# Tuning a helical minibinder against guanylate kinase

The target was guanylate kinase from Planctomycetota, possibly a single domain of it: MPENANKKGNLVVISGPSGVGKSTICKEIVDRTDAFLSVSATTRSRGEGEVEGKNYYFLSRSEFEKKIQAGEFLEYAEVFGNLYGTPWGPVEKALDEGKTVLLEIDVQGGQKAKKLFKDAIMVFILPPKESELEKRMHGRARGEDRTSAEKRLQSAGNEIAQAWQSYDHMVINDDLEEAVTEIISIIEGKSGE

The starting design was a 63-residue minibinder: SKLRRMKRLYEYFKEYSEDMEEIFLDLYESGEPTEDAYEAYSKLMNVYSAVERKYYRLERKYR

Co-folded model of the target and the binder:
């Protein structure tokens, strides 16, 4: 570990299911504080509307593995066949400056970051509850509907169970303002009042 | 407060577990769920049980 592992800055991990609003929450935190949002590297192909160096650093698998060997990642993990990693340099610089550093990463990456930074603040974002209309739209399953129902069960059971074991805070994103306020309070040490 | 946040989380998981149970039962009625679906459902119910125990333990502390 670099000698700077005990710096003034705070490391905050934000995780949650796809589409739960993690990016919006992180943007609001950055807008309201001096927090630095880390940009991850990935081997996933760039999606439509994504911008190199803003959403991700999009690397080939070979490039990614070379950076692993060079020690350039704070953490990395494989998720659904693609590698994701947190570049160490920008994180170290922001921590040295006393800033809060936000890592928007999956639970696997978060667990690895926690092992390196025992004081890391671990936040998992829970989705809002489904409305009765949304439940009716999912309907009873046969054929295609069964596959969708099984995927919903698998997503719920796997990611939430892993997060429960290792994350310090669960924050429900029913209301964006309330969720952001709660997370900022957690970061600033005001939770539990 | 800690109790208020824990109560909200307990209520969230209580409702969420009821919704997932309904889905699981629908799968069961239309055919056998996959092993992966069984396992995921079991994991979720274990989380709900853990949240429930933590909530009632905290509630007793403040009574």
């Amino acid at each position: 570990m670099p000698e700077n592992a005990n710096k003034k800055g705070n490391l905050v991990v934000i995780s949650g299911p796809s589409g739960v609003g993690k990016s919006t929450i992180c943007k609001e935190i950055v807008d309201r504080t001096d927090a630095f949002l880390s940009v991850s590297a990935t081997t996933r192909s760039r999606g439509e509307g994504e911008v190199e160096g803003k959403n991700y650093y999009f690397l080939s698998r070979s490039e990614f593995e070379k950076k692993i060997q060079a020690g350039e990642f704070l953490e990395y993990a494989e998720v659904f066949g693609n590698l994701y990693g947190t570049p160490w340099g920008p994180v170290e610089k922001a921590l040295d400056e006393g800033k809060t550093v936000l890592l928007e990463i999956d639970v696997q990456g978060g667990q690895k970051a926690k092992k390196l930074f025992k004081d890391a603040i671990m936040v998992f974002i829970l989705p809002p509850k489904e409305s009765e209309l949304e439940k009716r739209m999912h309907g009873r399953a046969r054929g295609e509907d069964r596959t969708s129902a099984e995927k919903r069960l698998q997503s719920a059971g796997n990611e939430i169970a892993q997060a429960w074991q290792s994350y310090d805070h669960m924050v429900i994103n029913d209301d964006l303002e309330e969720a952001v306020t709660e997370i900022i309070s957690i970061i600033e040490g005001k939770s539990g009042e | 407060s800690k109790l208020r946040r824990m109560k909200r989380l307990y209520e969230y998981f209580k409702e969420y577990s009821e919704d997932m149970e309904e889905i699981f039962l629908d799968l069961y009625e239309s055919g056998e769920p996959t092993e992966d679906a069984y396992e995921a459902y079991s994991k979720l119910m274990n989380v709900y049980s853990a949240v429930e125990r933590k909530y009632y333990r905290l509630e007793r502390k403040y009574r």

The site was largely helical. On the target, Leu126, Ile160, Trp164, Met170 and Ile172 offered a hydrophobic surface, with Lys129, Lys135 and Asp174 nearby. A helical stretch from Arg146 to Gln154 presented Leu153 among more polar neighbors. The binder met this site with two helices and the loop joining them.

All structures and outcomes here are model predictions, and experiments might tell a different story. Each candidate was built on the incumbent, the best design so far, and compared with it.

## E15F

E15F, in the binder's first helix, left predicted binding about the same. Glu15 had formed a salt bridge with the target's Lys129, and phenylalanine packed against that lysine instead. Contact with lysine's hydrocarbon stem may have offset the lost charge pair. The starting design remained the incumbent.

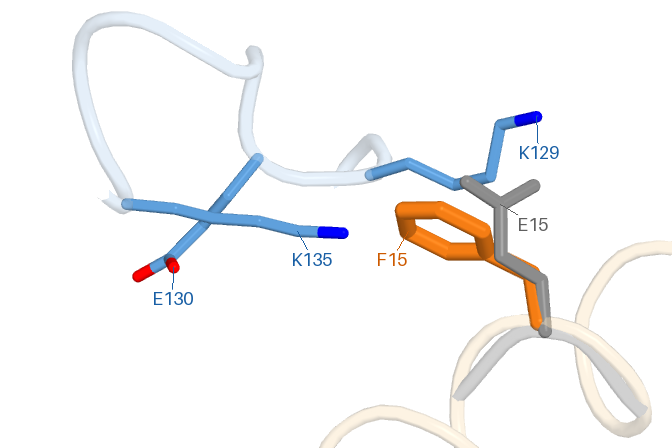
E15F beside the target's Lys129, Glu130 and Lys135, with the old side chain in gray, the new one in orange and target residues in blue. Here and below, any dashes link polar atoms that lie close in one sampled model; the text follows the consensus of the predictions, so the two can differ.

## Y41E

The calculation was indifferent to Y41E, in the second helix. Tyr41 had rested on the target's Leu153, which glutamate hardly reached. The binder's Ala40 picked up Leu153 and its Leu44 met the target's Gly157, perhaps compensating. Tyrosine stayed.

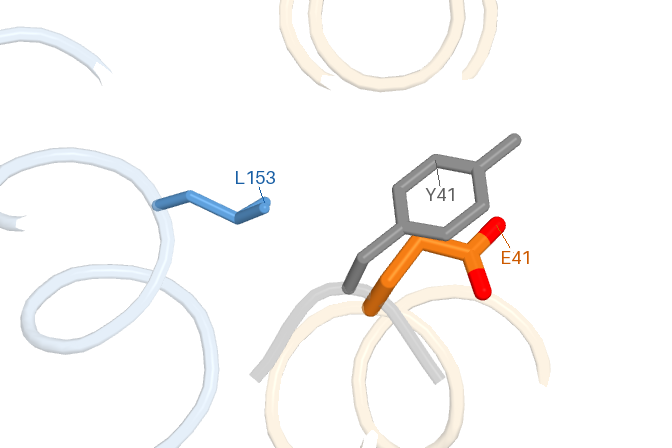
Y41E with the target's Leu153.

## P33L+A50D

The pair P33L+A50D was predicted to bind more tightly and became the incumbent. In the second helix, Ala50 had simply packed against the target's Trp164. Aspartate kept that contact and added a hydrogen bond, as a carboxylate can with the indole NH.

In the loop, Pro33 had grazed the target's Arg146 and Glu150, while leucine made no lasting contact. The surroundings shifted too: Arg146 lost its hydrogen bonds to the backbone of the binder's Leu27 and Glu32 but gained a salt bridge with Asp26. The bond to Trp164 is a plausible source of the gain, though neither mutation was tested alone.

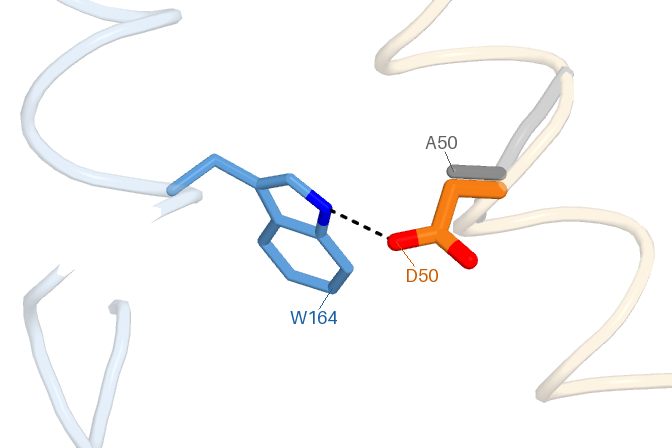
A50D with the target's Trp164.

## D36G

With D36G, predicted binding was essentially unchanged. Asp36, early in the second helix, only brushed the target's Gln154, and glycine did the same, suggesting that the side chain contributed little. The mutation was dropped.

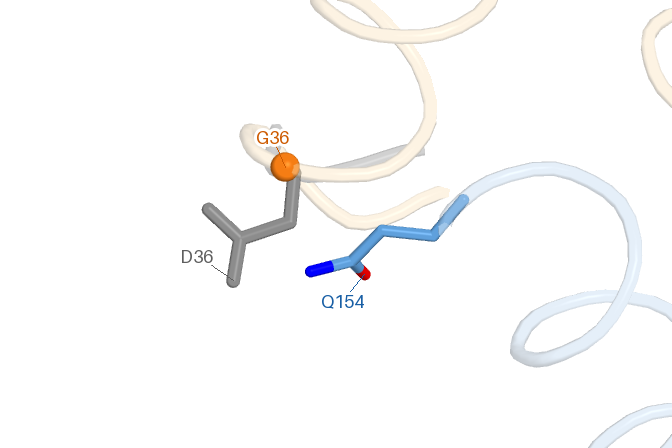
D36G with the target's Gln154.

## K2R

K2R performed on a par with the incumbent in silico. This swap kept a positive charge at the start of the first helix, where neither side chain held a steady contact with the target. Lys2 was retained.

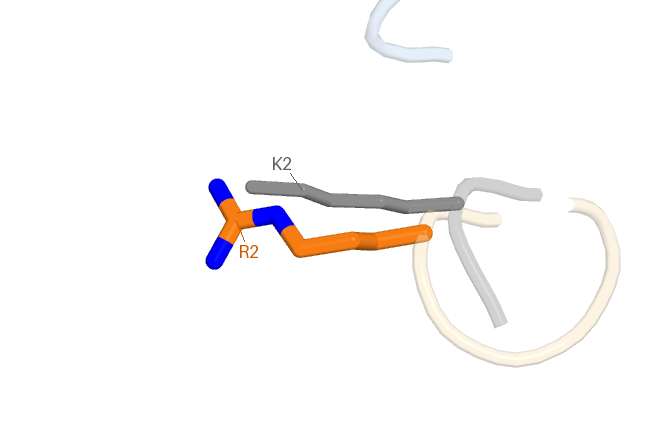
K2R, with no target residue close enough to be drawn.

## M6E+Y12K

Predicted binding was far weaker with M6E+Y12K, both in the first helix, and the pair was discarded. Tyr12 had packed against the target's Leu126, Lys129 and Ile172 and hydrogen-bonded to the backbone of Pro127. Lysine kept Ile172 and formed a salt bridge with Asp174, but gave up the rest. Met6 had lightly touched the target's Trp164, a contact glutamate did not maintain.

Losing a well-seated aromatic ring seems the likelier cause, although the two effects cannot be separated. The new salt bridge was not enough to rescue the pair.

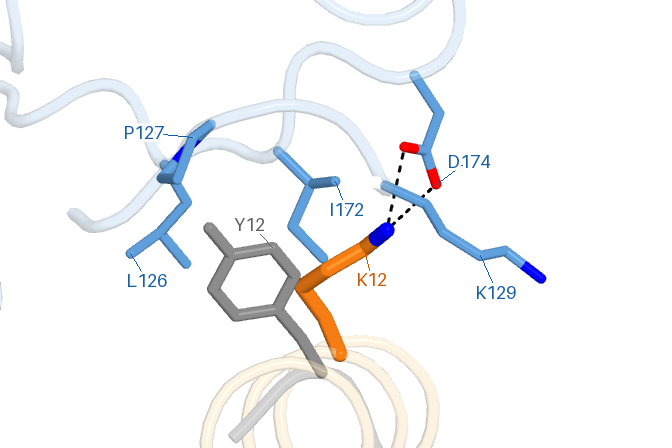
Y12K among the target's Leu126, Pro127, Lys129, Ile172 and Asp174.

## L9F+Y16V

L9F+Y16V, also in the first helix, was expected to reduce affinity. Leu9 had contacted the target's Met170 and Ile172, and phenylalanine extended that reach to Leu126 and Trp164. Valine, however, lost Tyr16's hold on the target's Ala156 and Ile160. The short side chain may have left a gap that outweighed any benefit at position 9, but crowding by Phe9 cannot be excluded. Neither mutation was kept.

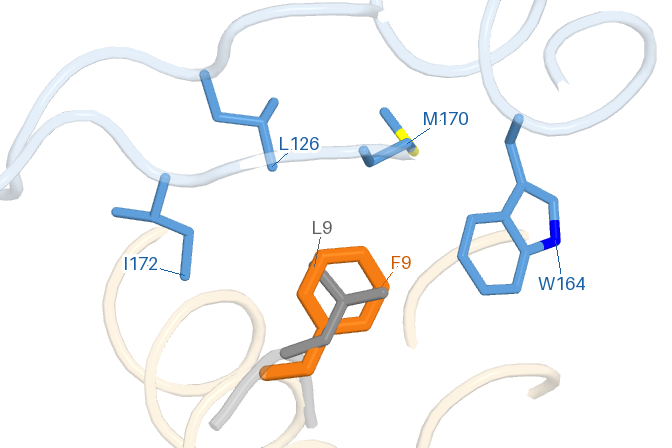
L9F among the target's Leu126, Trp164, Met170 and Ile172.

## K43N

K43N made no real difference to predicted affinity. Lys43, in the second helix, had hydrogen-bonded to the target's Asn158 and leaned on Ala161. The shorter asparagine only skimmed those residues and Gly157, so the original contacts appeared dispensable. The incumbent stood.

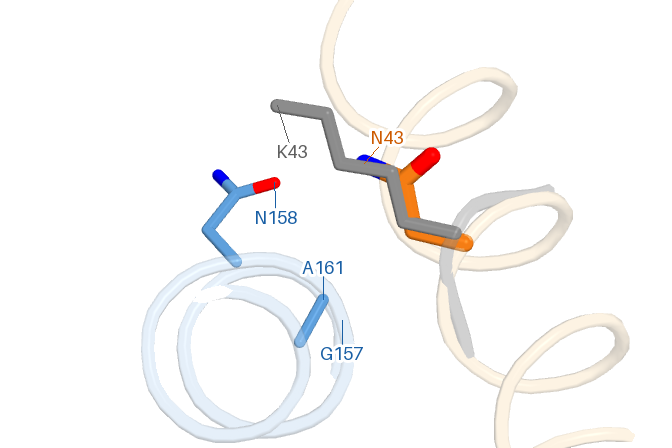
K43N near the target's Gly157, Asn158 and Ala161.

## A37G

The calculation neither favored nor disfavored A37G. Ala37, in the second helix, had packed against the target's Glu150, whereas glycine bonded to it through the backbone. The binder's Thr34 and Asp36 also gained contacts with the target's Gln154. These additions brought no net benefit, and alanine stayed.

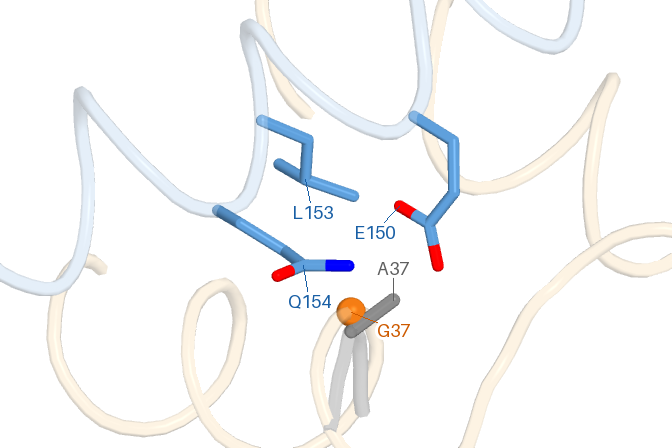
A37G near the target's Glu150, Leu153 and Gln154.

## Y16F

Y16F was predicted to bind about as tightly as the incumbent and was not adopted. Phenylalanine preserved the packing against the target's Ala156 and Ile160, so the hydroxyl seemed unnecessary. Together with the earlier valine candidate, this suggests that the ring's bulk was what counted.

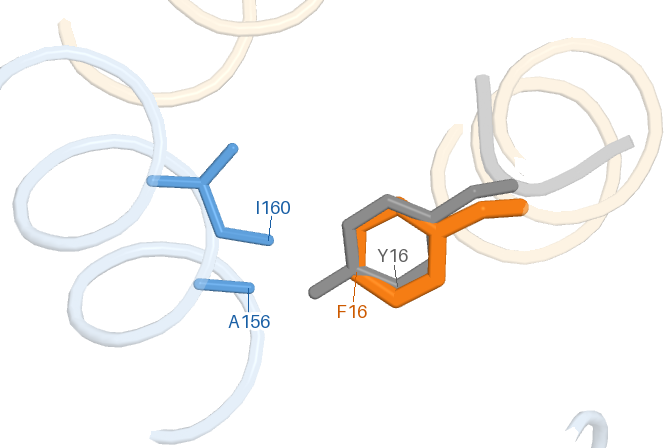
Y16F with the target's Ala156 and Ile160.

## A37N

A37N was also neutral in silico. Where alanine had packed on the target's Glu150, asparagine hydrogen-bonded to Glu150 and Gln154 and touched Leu153. Meanwhile, the binder's Thr34 lost its bond to Glu150, Phe24 left Leu153, and Asp26 lost its salt bridge with Arg146. Contacts seem to have been traded rather than added, and the incumbent held.

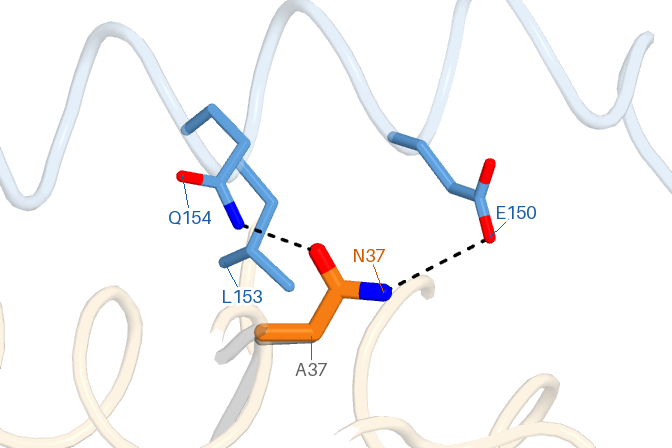
A37N near the target's Glu150, Leu153 and Gln154.

## E32S

Predicted affinity held steady with E32S, in the loop. Serine still touched the target's Arg146 but could not reproduce Glu32's salt bridge. Water competes well for such charge pairs, which may explain the lack of effect. Glu32 remained.

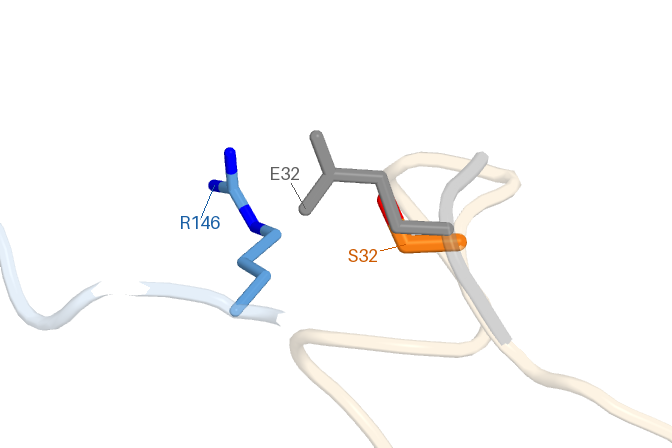
E32S with the target's Arg146.

## Y12W

Y12W outperformed the incumbent in silico and replaced it. Like tyrosine, tryptophan contacted the target's Leu126 and Ile172 and hydrogen-bonded to the Pro127 backbone. It gave up Lys129 but added packing against Pro127 and Ile160. The binder's Phe13 shifted from Leu126 to the target's Trp164, which Met6 now packed against as well.

This mutation came alone, so the gain belongs to it. The larger ring probably filled the hydrophobic surface better while still supplying a hydrogen-bond donor. The binder's Arg8 lost a salt bridge with the target's Glu182, as it had in both unfavorable candidates, so that loss was a poor guide to outcome.

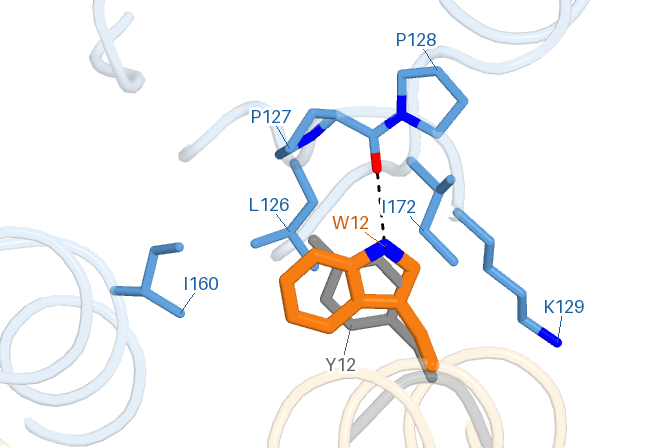
Y12W among the target's Leu126, Pro127, Pro128, Lys129, Ile160 and Ile172.

## K2R+D36G

Combining K2R+D36G on the new incumbent left predicted binding where it was. Position 2 traded a glancing contact with the target's Glu193 for one with Gly192. Position 36 slipped away from Glu150 and still only grazed Gln154. Both appeared peripheral, and neither mutation was carried forward.

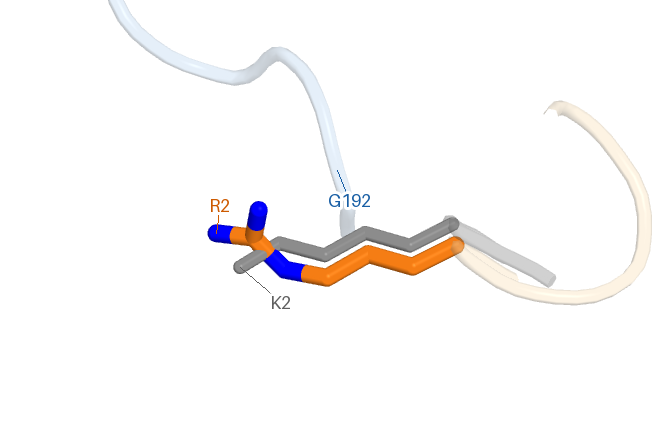
K2R near the target's Gly192.

## E15A

E15A was not expected to alter affinity appreciably. By now the binder's Glu15 formed salt bridges with the target's Lys129 and Lys135, while alanine retained only packing against Lys129. As with phenylalanine, removing the charge had little apparent cost. The incumbent was unchanged.

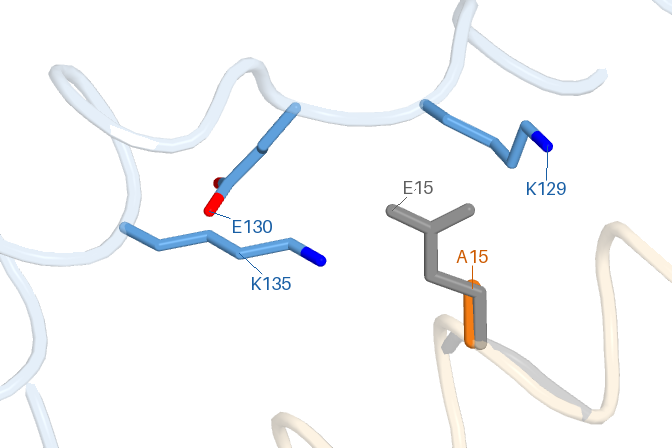
E15A beside the target's Lys129, Glu130 and Lys135.

## E15A+T34S

E15A+T34S came out level with the incumbent in the calculation and was set aside. Ala15 again gave up the salt bridges to the target's lysines. In the loop, serine kept Thr34's hydrogen bond to the target's Glu150 but lost the packing, suggesting that threonine's methyl group mattered little.

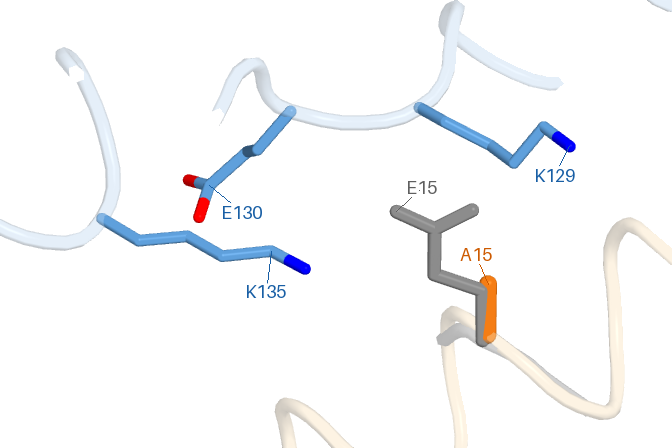
E15A, from the paired candidate, beside the target's Lys129, Glu130 and Lys135.

## The resulting design

The best design carried Y12W+P33L+A50D: SKLRRMKRLYEWFKEYSEDMEEIFLDLYESGELTEDAYEAYSKLMNVYSDVERKYYRLERKYR

Its predicted binding was far stronger than that of the starting design, and its interface was modelled with confidence.

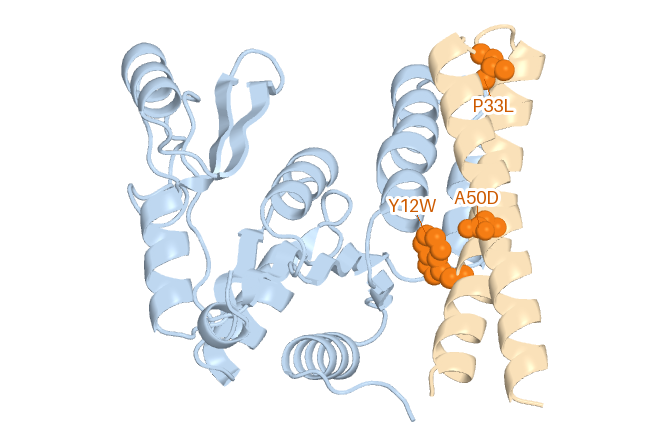
The whole final complex, with the target in pale blue, the binder in pale orange and side chains that differ from the start as orange spheres.

## What this target wants

The predictions favor large aromatic side chains on the binder's first helix. The clearest case is position 12, where tryptophan covered the target's Leu126, Pro127, Ile160 and Ile172 and bonded to the backbone. Position 16 accepted tyrosine or phenylalanine against Ala156 and Ile160. The binder's Leu9 and Phe13 completed this patch, and Met20, Ile23 and Phe24 covered the target's Leu153, though none of these was varied alone.

At the target's Trp164, the calculations favor Asp50 as a hydrogen-bond partner beside the nonpolar Val47 and Val51, with the caveat that it arrived together with Leu33. Binder positions 2, 15, 32, 34, 36, 37, 41 and 43 tolerated the substitutions tried, and changing their salt bridges or hydrogen bonds had little predicted effect.

The changes to avoid, judging from the disfavored pairs, are those that put charged residues against the hydrophobic patch or replace the ring at position 12 or 16 with a charged or small side chain.